A lysine in a short helix, just past an exposed strand, marks the site on the molecular chaperone GrpE from Gammaproteobacteria at which a nanobody (VHH) was modelled. All structures and outcomes described here were computationally predicted, and none was tested experimentally.

Target sequence: MQPQTKQEIKVPKMYLTILNHLYEIERKVGDLDEFKKITRNIEKIKNAFLLEDGNEISYEDPMGQKFDETRLDLEAHIVGTNTENLEVIDVVKPIIRVKNQLLGRSYVVQRGIVSVESK

Starting nanobody sequence: QVQLQESGGGLVQAGGSLRLSCAASGGTSSLNMMAWFRQAPGKAREFAAGIKTFGGKTDYEDSVKGRFTISRDNAKNTMYLQMNSLKPEDTAVYYCAAEALVVDIRTGLPYDDLYWGKGTQVTVSS

In silico complex, binder last:
């Protein structure tokens, strides 16, 4: 039984679909100078998503980040047998977060799907 | 709050046709899917047909495939179910449902939430 005043953030799954495909385009473009104009347009599109309640939604690339059990925003496959000093070496899906600027809060709506390996 | 209003139910002879409508209001831009469920007397509520709000992909329960057609008017936020070649076993209360992905602020976790209409009776006489 939920109170009528309970705050919930509604997230259009269409936004998740678009953000995931935009991430894939960004990965294919990479950091090459010849594609900097395309990368800039990707960033503008990525930053244009707002939810009905004014919260922001966007993807984040976890490539190269450290992984341990405190990373509730990632779902990881470990490569190899060493489980110490794990870092992200491959990203299948980015992290998608909703952020409320006024309250300084954020919520994970899609965990990043990654491979990690000991460095 | 999403609100759903069904209409178009009634009594029809076997072999006949009926068109159900479901109008959605209240925060509808966040809806991901709309669907029709049905509940025959003494039975559980069961999925009949569904449509995604983005891309319009449809899905049908096997017993209605080829006889029922689901569609949606995005501008009116209204979903329709065209039911042809109706059979007595199609007799049920038909419920409109809508799905949204929701983040529960208290837990910080996303989940799929369903919203339901009050239902409309369809009765197919032999």
């Amino acid at each position: 039984m939920q109170p009528q005043t309970k705050q919930e953030i509604k997230v259009p799954k269409m936004y998740l679909t678009i953000l995931n495909h935009l991430y894939e385009i960004e990965r294919k473009v990479g950091d090459l100078d010849e594609f900097k104009k395309i990368t800039r347009n990707i960033e503008k599109i990525k930053n244009a998503f707002l939810l009905e309640d004014g919260n922001e939604i966007s993807y984040e690339d976890p490539m190269g980040q450290k992984f341990d059990e405190t990373r509730l925003d990632l779902e990881a496959h470990i490569v190899g047998t060493n489980t110490e000093n794990l870092e992200v070496i491959d990203v299948v899906k980015p992290i998608i977060r909703v952020k409320n600027q006024l309250l300084g809060r954020s919520y994970v709506v899609q965990r990043g799907i990654v491979s990690v390996e000991s460095k | 709050q999403v609100q759903l209003q069904e209409s178009g139910g009634g009594l029809v002879q076997a072999g006949g046709s009926l068109r159900l409508s479901c109008a959605a209001s209240g925060g509808t831009s966040s809806l991901n899917m709309m669907a029709w469920f049905r509940q025959a007397p003494g039975k559980a509520r069961e999925f009949a047909a569904g449509i995604k709000t983005f891309g319009g992909k449809t899905d049908y329960e096997d017993s209605v495939k080829g006889r029922f057609t689901i569609s949606r008017d995005n501008a009116k936020n209204t979903m329709y179910l065209q039911m042809n070649s109706l059979k007595p076993e199609d007799t049920a209360v038909y419920y409109c449902a809508a799905e949204a992905l929701v983040v529960d602020i208290r837990t910080g976790l996303p989940y799929d939430d369903l919203y339901w209409g009050k239902g409309t009776q369809v009765t197919v006489s032999s």

Residues were numbered sequentially along each chain, not by an antibody scheme. In the starting model, the binder's CDR3 paired with the target strand spanning Glu8 to Lys10, while binder Asn32, Glu99 and Asp112 converged on the helical lysine, target Lys13. Each mutant was compared with the parent sequence, the best design up to that point.

S30R replaced a CDR1 serine that rested against target Lys10. Predicted binding strength was lower than for the parent sequence. The mutant could not be placed reliably, but a long, positively charged side chain beside a lysine may have caused crowding or repulsion.

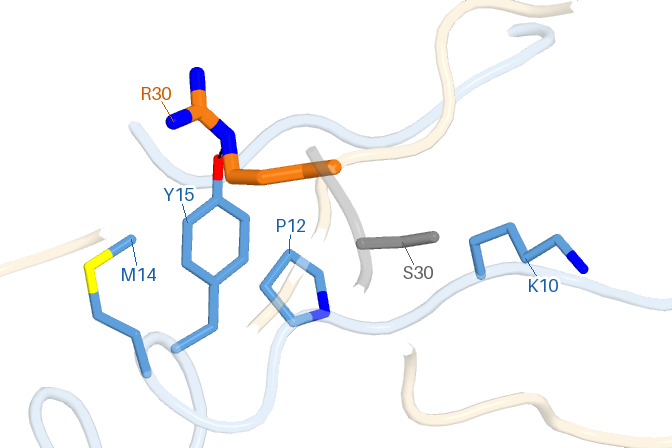
S30R near target Lys10, Pro12, Met14 and Tyr15, with the old side chain in gray, the new one in orange and target residues in blue. Each close-up shows one of several predicted models, with close polar atoms joined by dashes; the description keeps to bonds found in a majority of the models.

S30A removed the hydroxyl from the same serine. This mutant was predicted to bind the target better. Ala30 kept the contact with Lys10 and added one with target Pro12, suggesting that a small nonpolar group suited the lysine's aliphatic stem and the proline ring. S30A was carried forward.

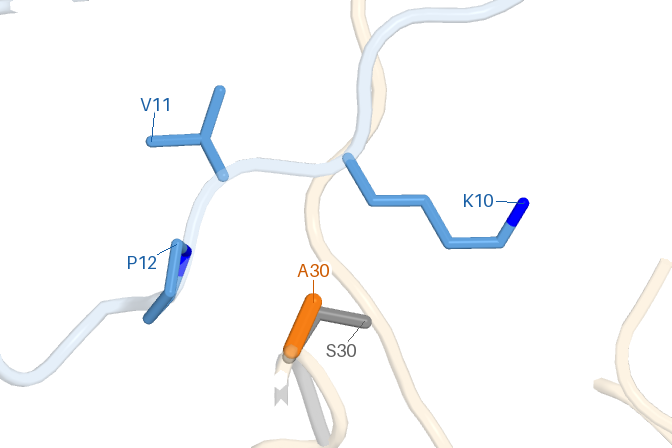
S30A beside target Lys10, Val11 and Pro12.

N32E/Y111F altered two hydrogen-bonding residues: binder Asn32 bonded to the backbone of target Lys13, and binder Tyr111 to target Glu8. The pair was neutral for predicted binding and was not retained. Glu32 preserved the backbone bond, whereas Phe111, lacking a hydroxyl, only grazed Glu8. Binder Tyr115 gained a hydrogen bond to Glu8, perhaps compensating, and binder Glu99 lost its salt bridge to Lys13.

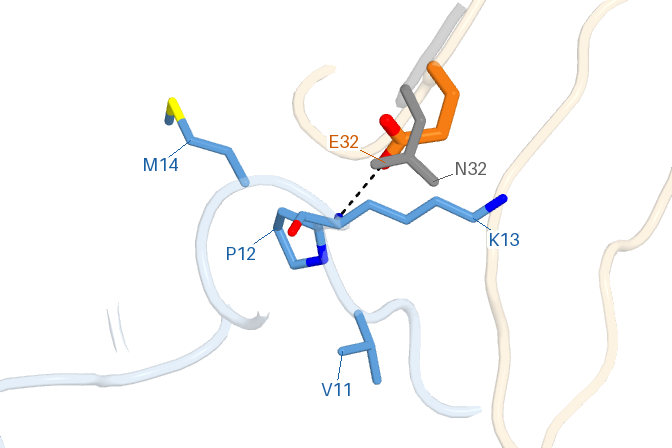
N32E with target Val11, Pro12, Lys13 and Met14.

L101M changed a CDR3 leucine that formed a backbone hydrogen bond with target Val11 and lay against Val11, Lys13 and Leu16. Modelled binding held steady, and leucine was kept. Methionine reproduced all these contacts, as might be expected of a flexible hydrophobic residue of similar size. The Glu99 salt bridge again disappeared without evident cost.

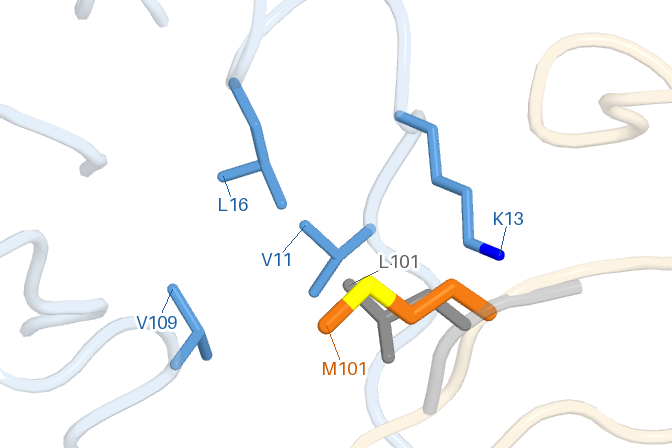
L101M among target Val11, Lys13, Leu16 and Val109.

F54D/D112E affected CDR2 Phe54, which covered target Met14, and CDR3 Asp112, which formed a salt bridge with target Lys13. Computed binding was far worse than that of the parent sequence, and no dependable pose emerged. Replacing an aromatic ring with a charge beside methionine may have been costly, as may lengthening the acid, but the two effects could not be separated.

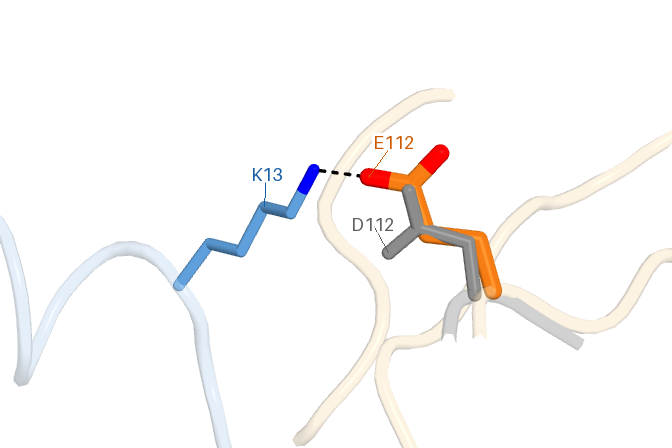
D112E and target Lys13.

Y115E replaced a CDR3 tyrosine that only brushed target Glu8 and Lys10. The mutant was expected to bind as avidly as the parent sequence and was not adopted. Glu115 made no persistent target contact, consistent with a peripheral position.

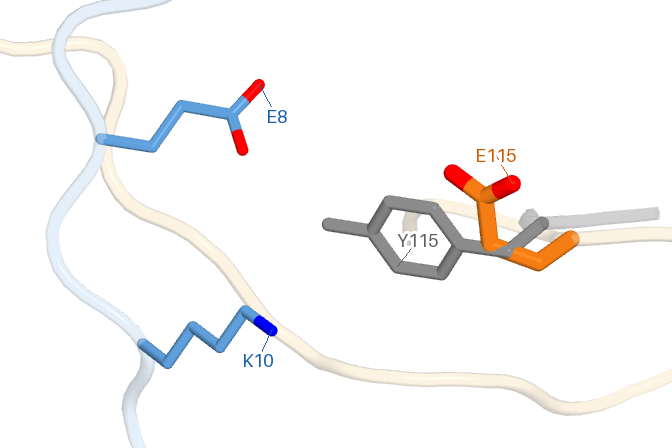
Y115E near target Glu8 and Lys10.

F54K/D104A exchanged the binder phenylalanine on target Met14 for lysine and truncated binder Asp104, which had only marginal contact with target Gln7. Predicted binding strength fell far below that of the parent sequence, and the binding mode was uncertain. Both mutants with a charge at position 54 had thus fared poorly, which was compatible with a need for hydrophobic cover on Met14, although each carried another mutation.

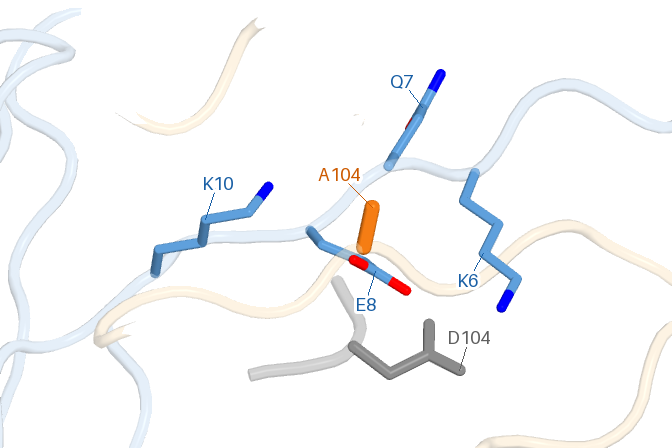
D104A, superposed on the parent pose, with target Lys6, Gln7, Glu8 and Lys10.

E99L removed the CDR3 carboxylate that paired with target Lys13. This mutant was predicted to bind much worse and could not be positioned with confidence. Since the salt bridge had lapsed harmlessly in earlier mutants, its loss alone was an unlikely explanation. A hydrophobic residue may instead have been unsuited to the charged surroundings or to the loop's conformation.

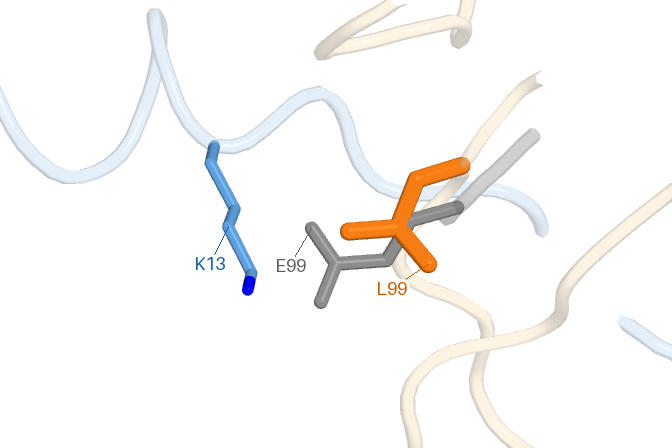
E99L and target Lys13.

D104E added one methylene to the binder aspartate at the fringe of target Gln7. For predicted binding, the mutation was strongly detrimental, leaving no well-defined complex. The sparse contacts of Asp104 did not explain this; one possibility was that its short side chain helped shape CDR3.

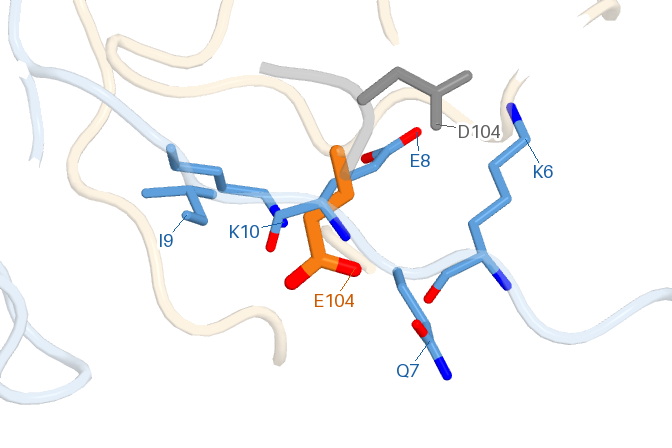
D104E, superposed on the parent pose, alongside target Lys6 through Lys10.

L101S put a small polar residue in place of the binder leucine that contacted target Val11, Lys13 and Leu16. Modelled binding worsened sharply, and no reliable pose was obtained. Serine probably left this largely nonpolar patch uncovered.

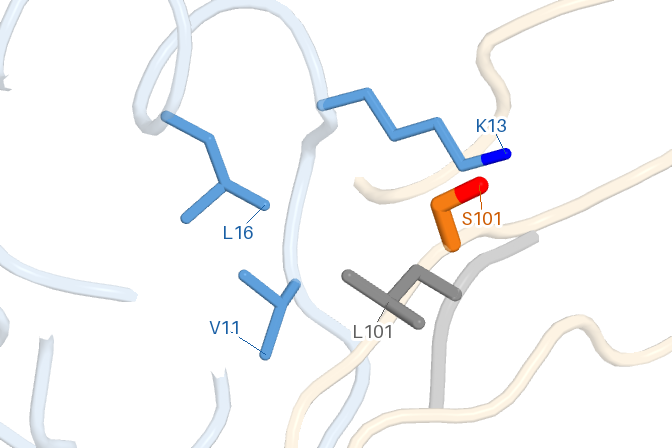
L101S, superposed on the parent pose, with target Val11, Lys13 and Leu16.

L101V substituted a shorter, β-branched hydrophobic residue for the same leucine. Computed binding was far worse than that of the parent sequence, again without a trustworthy pose. Together with the methionine and serine mutants, this suggested that position 101 required reach as well as hydrophobicity, and perhaps no branching next to the backbone.

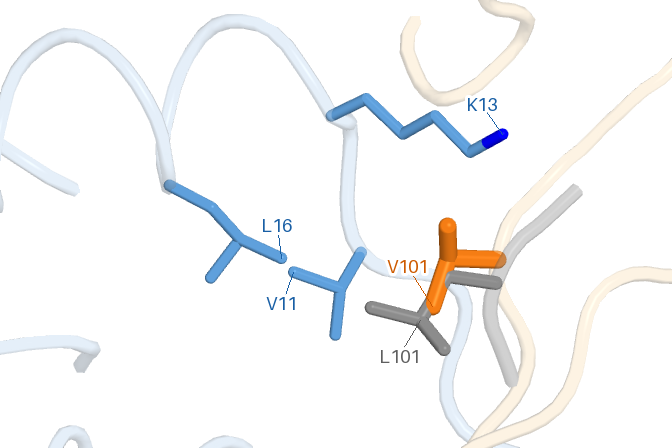
L101V facing target Val11, Lys13 and Leu16.

V103I/I105V changed two CDR3 residues that paired with the target backbone. Binder Val103 hydrogen-bonded to Ile9 and contacted Tyr107 and Val109, while binder Ile105 bonded to Gln7 and contacted Gln7, Glu8, Ile9 and Tyr107. The mutant was expected to bind more avidly than the parent sequence. Both backbone bonds persisted, and Ile103 extended its packing to target Ile9, Val11 and Val98, whereas Val105 touched only Gln7 and Ile9 in this model. Fuller occupation of the hydrophobic surface between the target strands was a plausible cause, though neither mutation was examined alone. Both were carried forward.

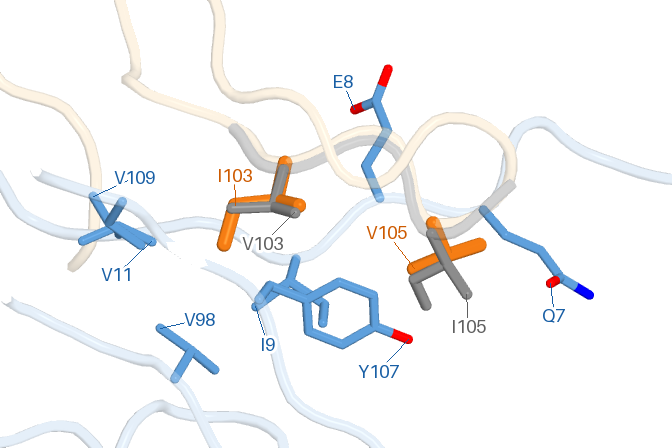
V103I/I105V against target Gln7, Glu8, Ile9, Val11, Val98, Tyr107 and Val109.

E99D shortened binder Glu99, which in the new parent sequence made only slight contact with target Lys13. Predicted binding strength was about level, and glutamate was kept. Asp99 had no lasting target contact, so an acidic residue here appeared adequate even without a direct salt bridge.

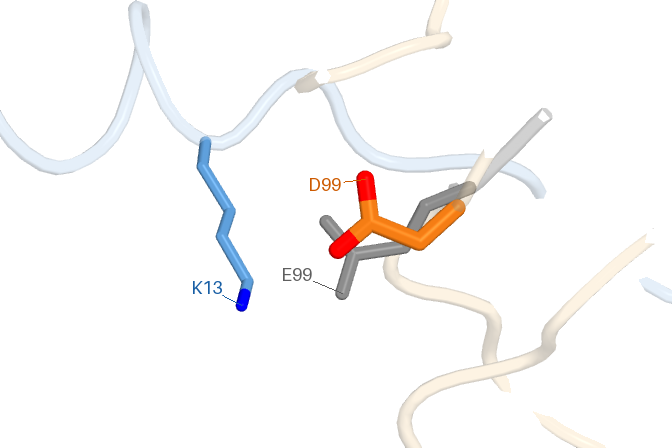
E99D and target Lys13.

E99W placed a bulky aromatic ring at the same position near target Lys13. This mutant was predicted to bind worse. Trp99 formed no stable contact, and two CDR1 hydrogen bonds were lost, from Ser29 to target Glu52 and from Asn32 to the Lys13 backbone. The ring may have disturbed the neighbouring loop. As with leucine, the result pointed to a preference for an acidic over a hydrophobic residue.

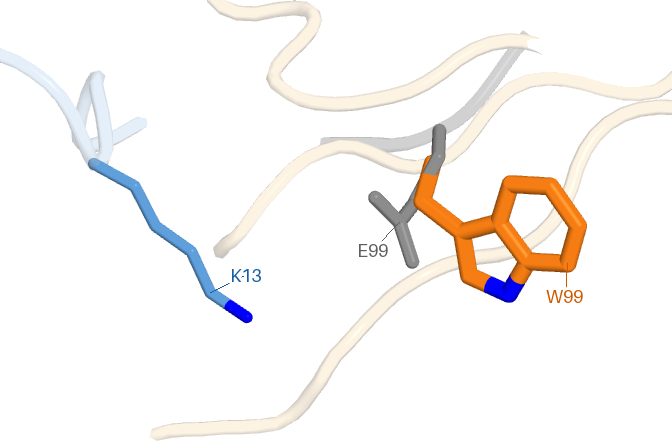
E99W and target Lys13.

D113K reversed the charge of a CDR3 aspartate that lay close to the likewise negative target Glu8. The mutation was beneficial for predicted binding. Lys113 lay against Glu8 and formed a salt bridge with it. Turning repulsion into attraction apparently outweighed the loss of hydrogen bonds from binder Ser29 to target Glu52 and from binder Tyr111 to target Lys6. D113K was retained.

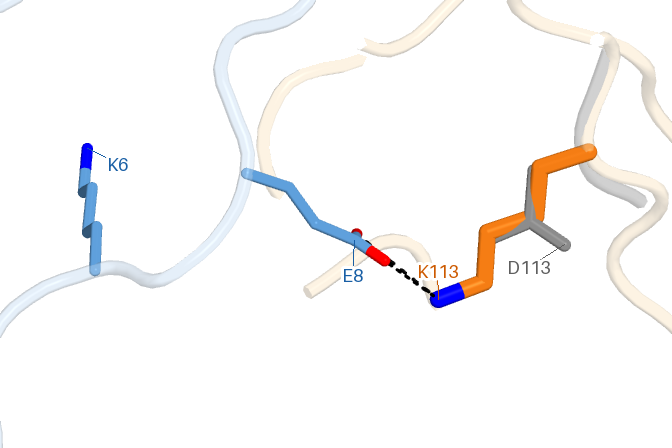
D113K with target Lys6 and Glu8.

The best design overall was S30A/V103I/I105V/D113K. It was predicted to bind far better than the starting nanobody, with moderate confidence in the modelled interface.

Final nanobody sequence: QVQLQESGGGLVQAGGSLRLSCAASGGTSALNMMAWFRQAPGKAREFAAGIKTFGGKTDYEDSVKGRFTISRDNAKNTMYLQMNSLKPEDTAVYYCAAEALVIDVRTGLPYDKLYWGKGTQVTVSS

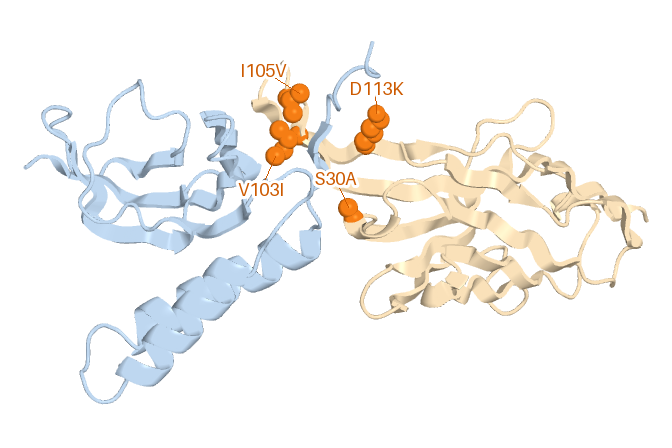
The final complex, with the target in pale blue, the binder in pale orange and side chains differing from the start as orange spheres.

Overall, the predictions favored a CDR3 whose residues 101, 103 and 105 paired with the backbone of target Val11, Ile9 and Gln7, respectively. Position 101 needed a long hydrophobic side chain, leucine or methionine, and Ile103 with Val105 suited the nonpolar surface around target Ile9 and Tyr107. Around this core, the models favored alanine at binder position 30 against target Lys10 and Pro12, lysine at 113 opposite target Glu8, and an acid at 99 near target Lys13. The final interface also retained binder Asn32 and Asp112 at Lys13, Tyr111 at Glu8 and Phe54 on Met14, although their individual contributions were not isolated. The predictions disfavored arginine at 30, leucine or tryptophan at 99, serine or valine at 101, glutamate at 104, aspartate at 113 and, less certainly, a charged residue at 54.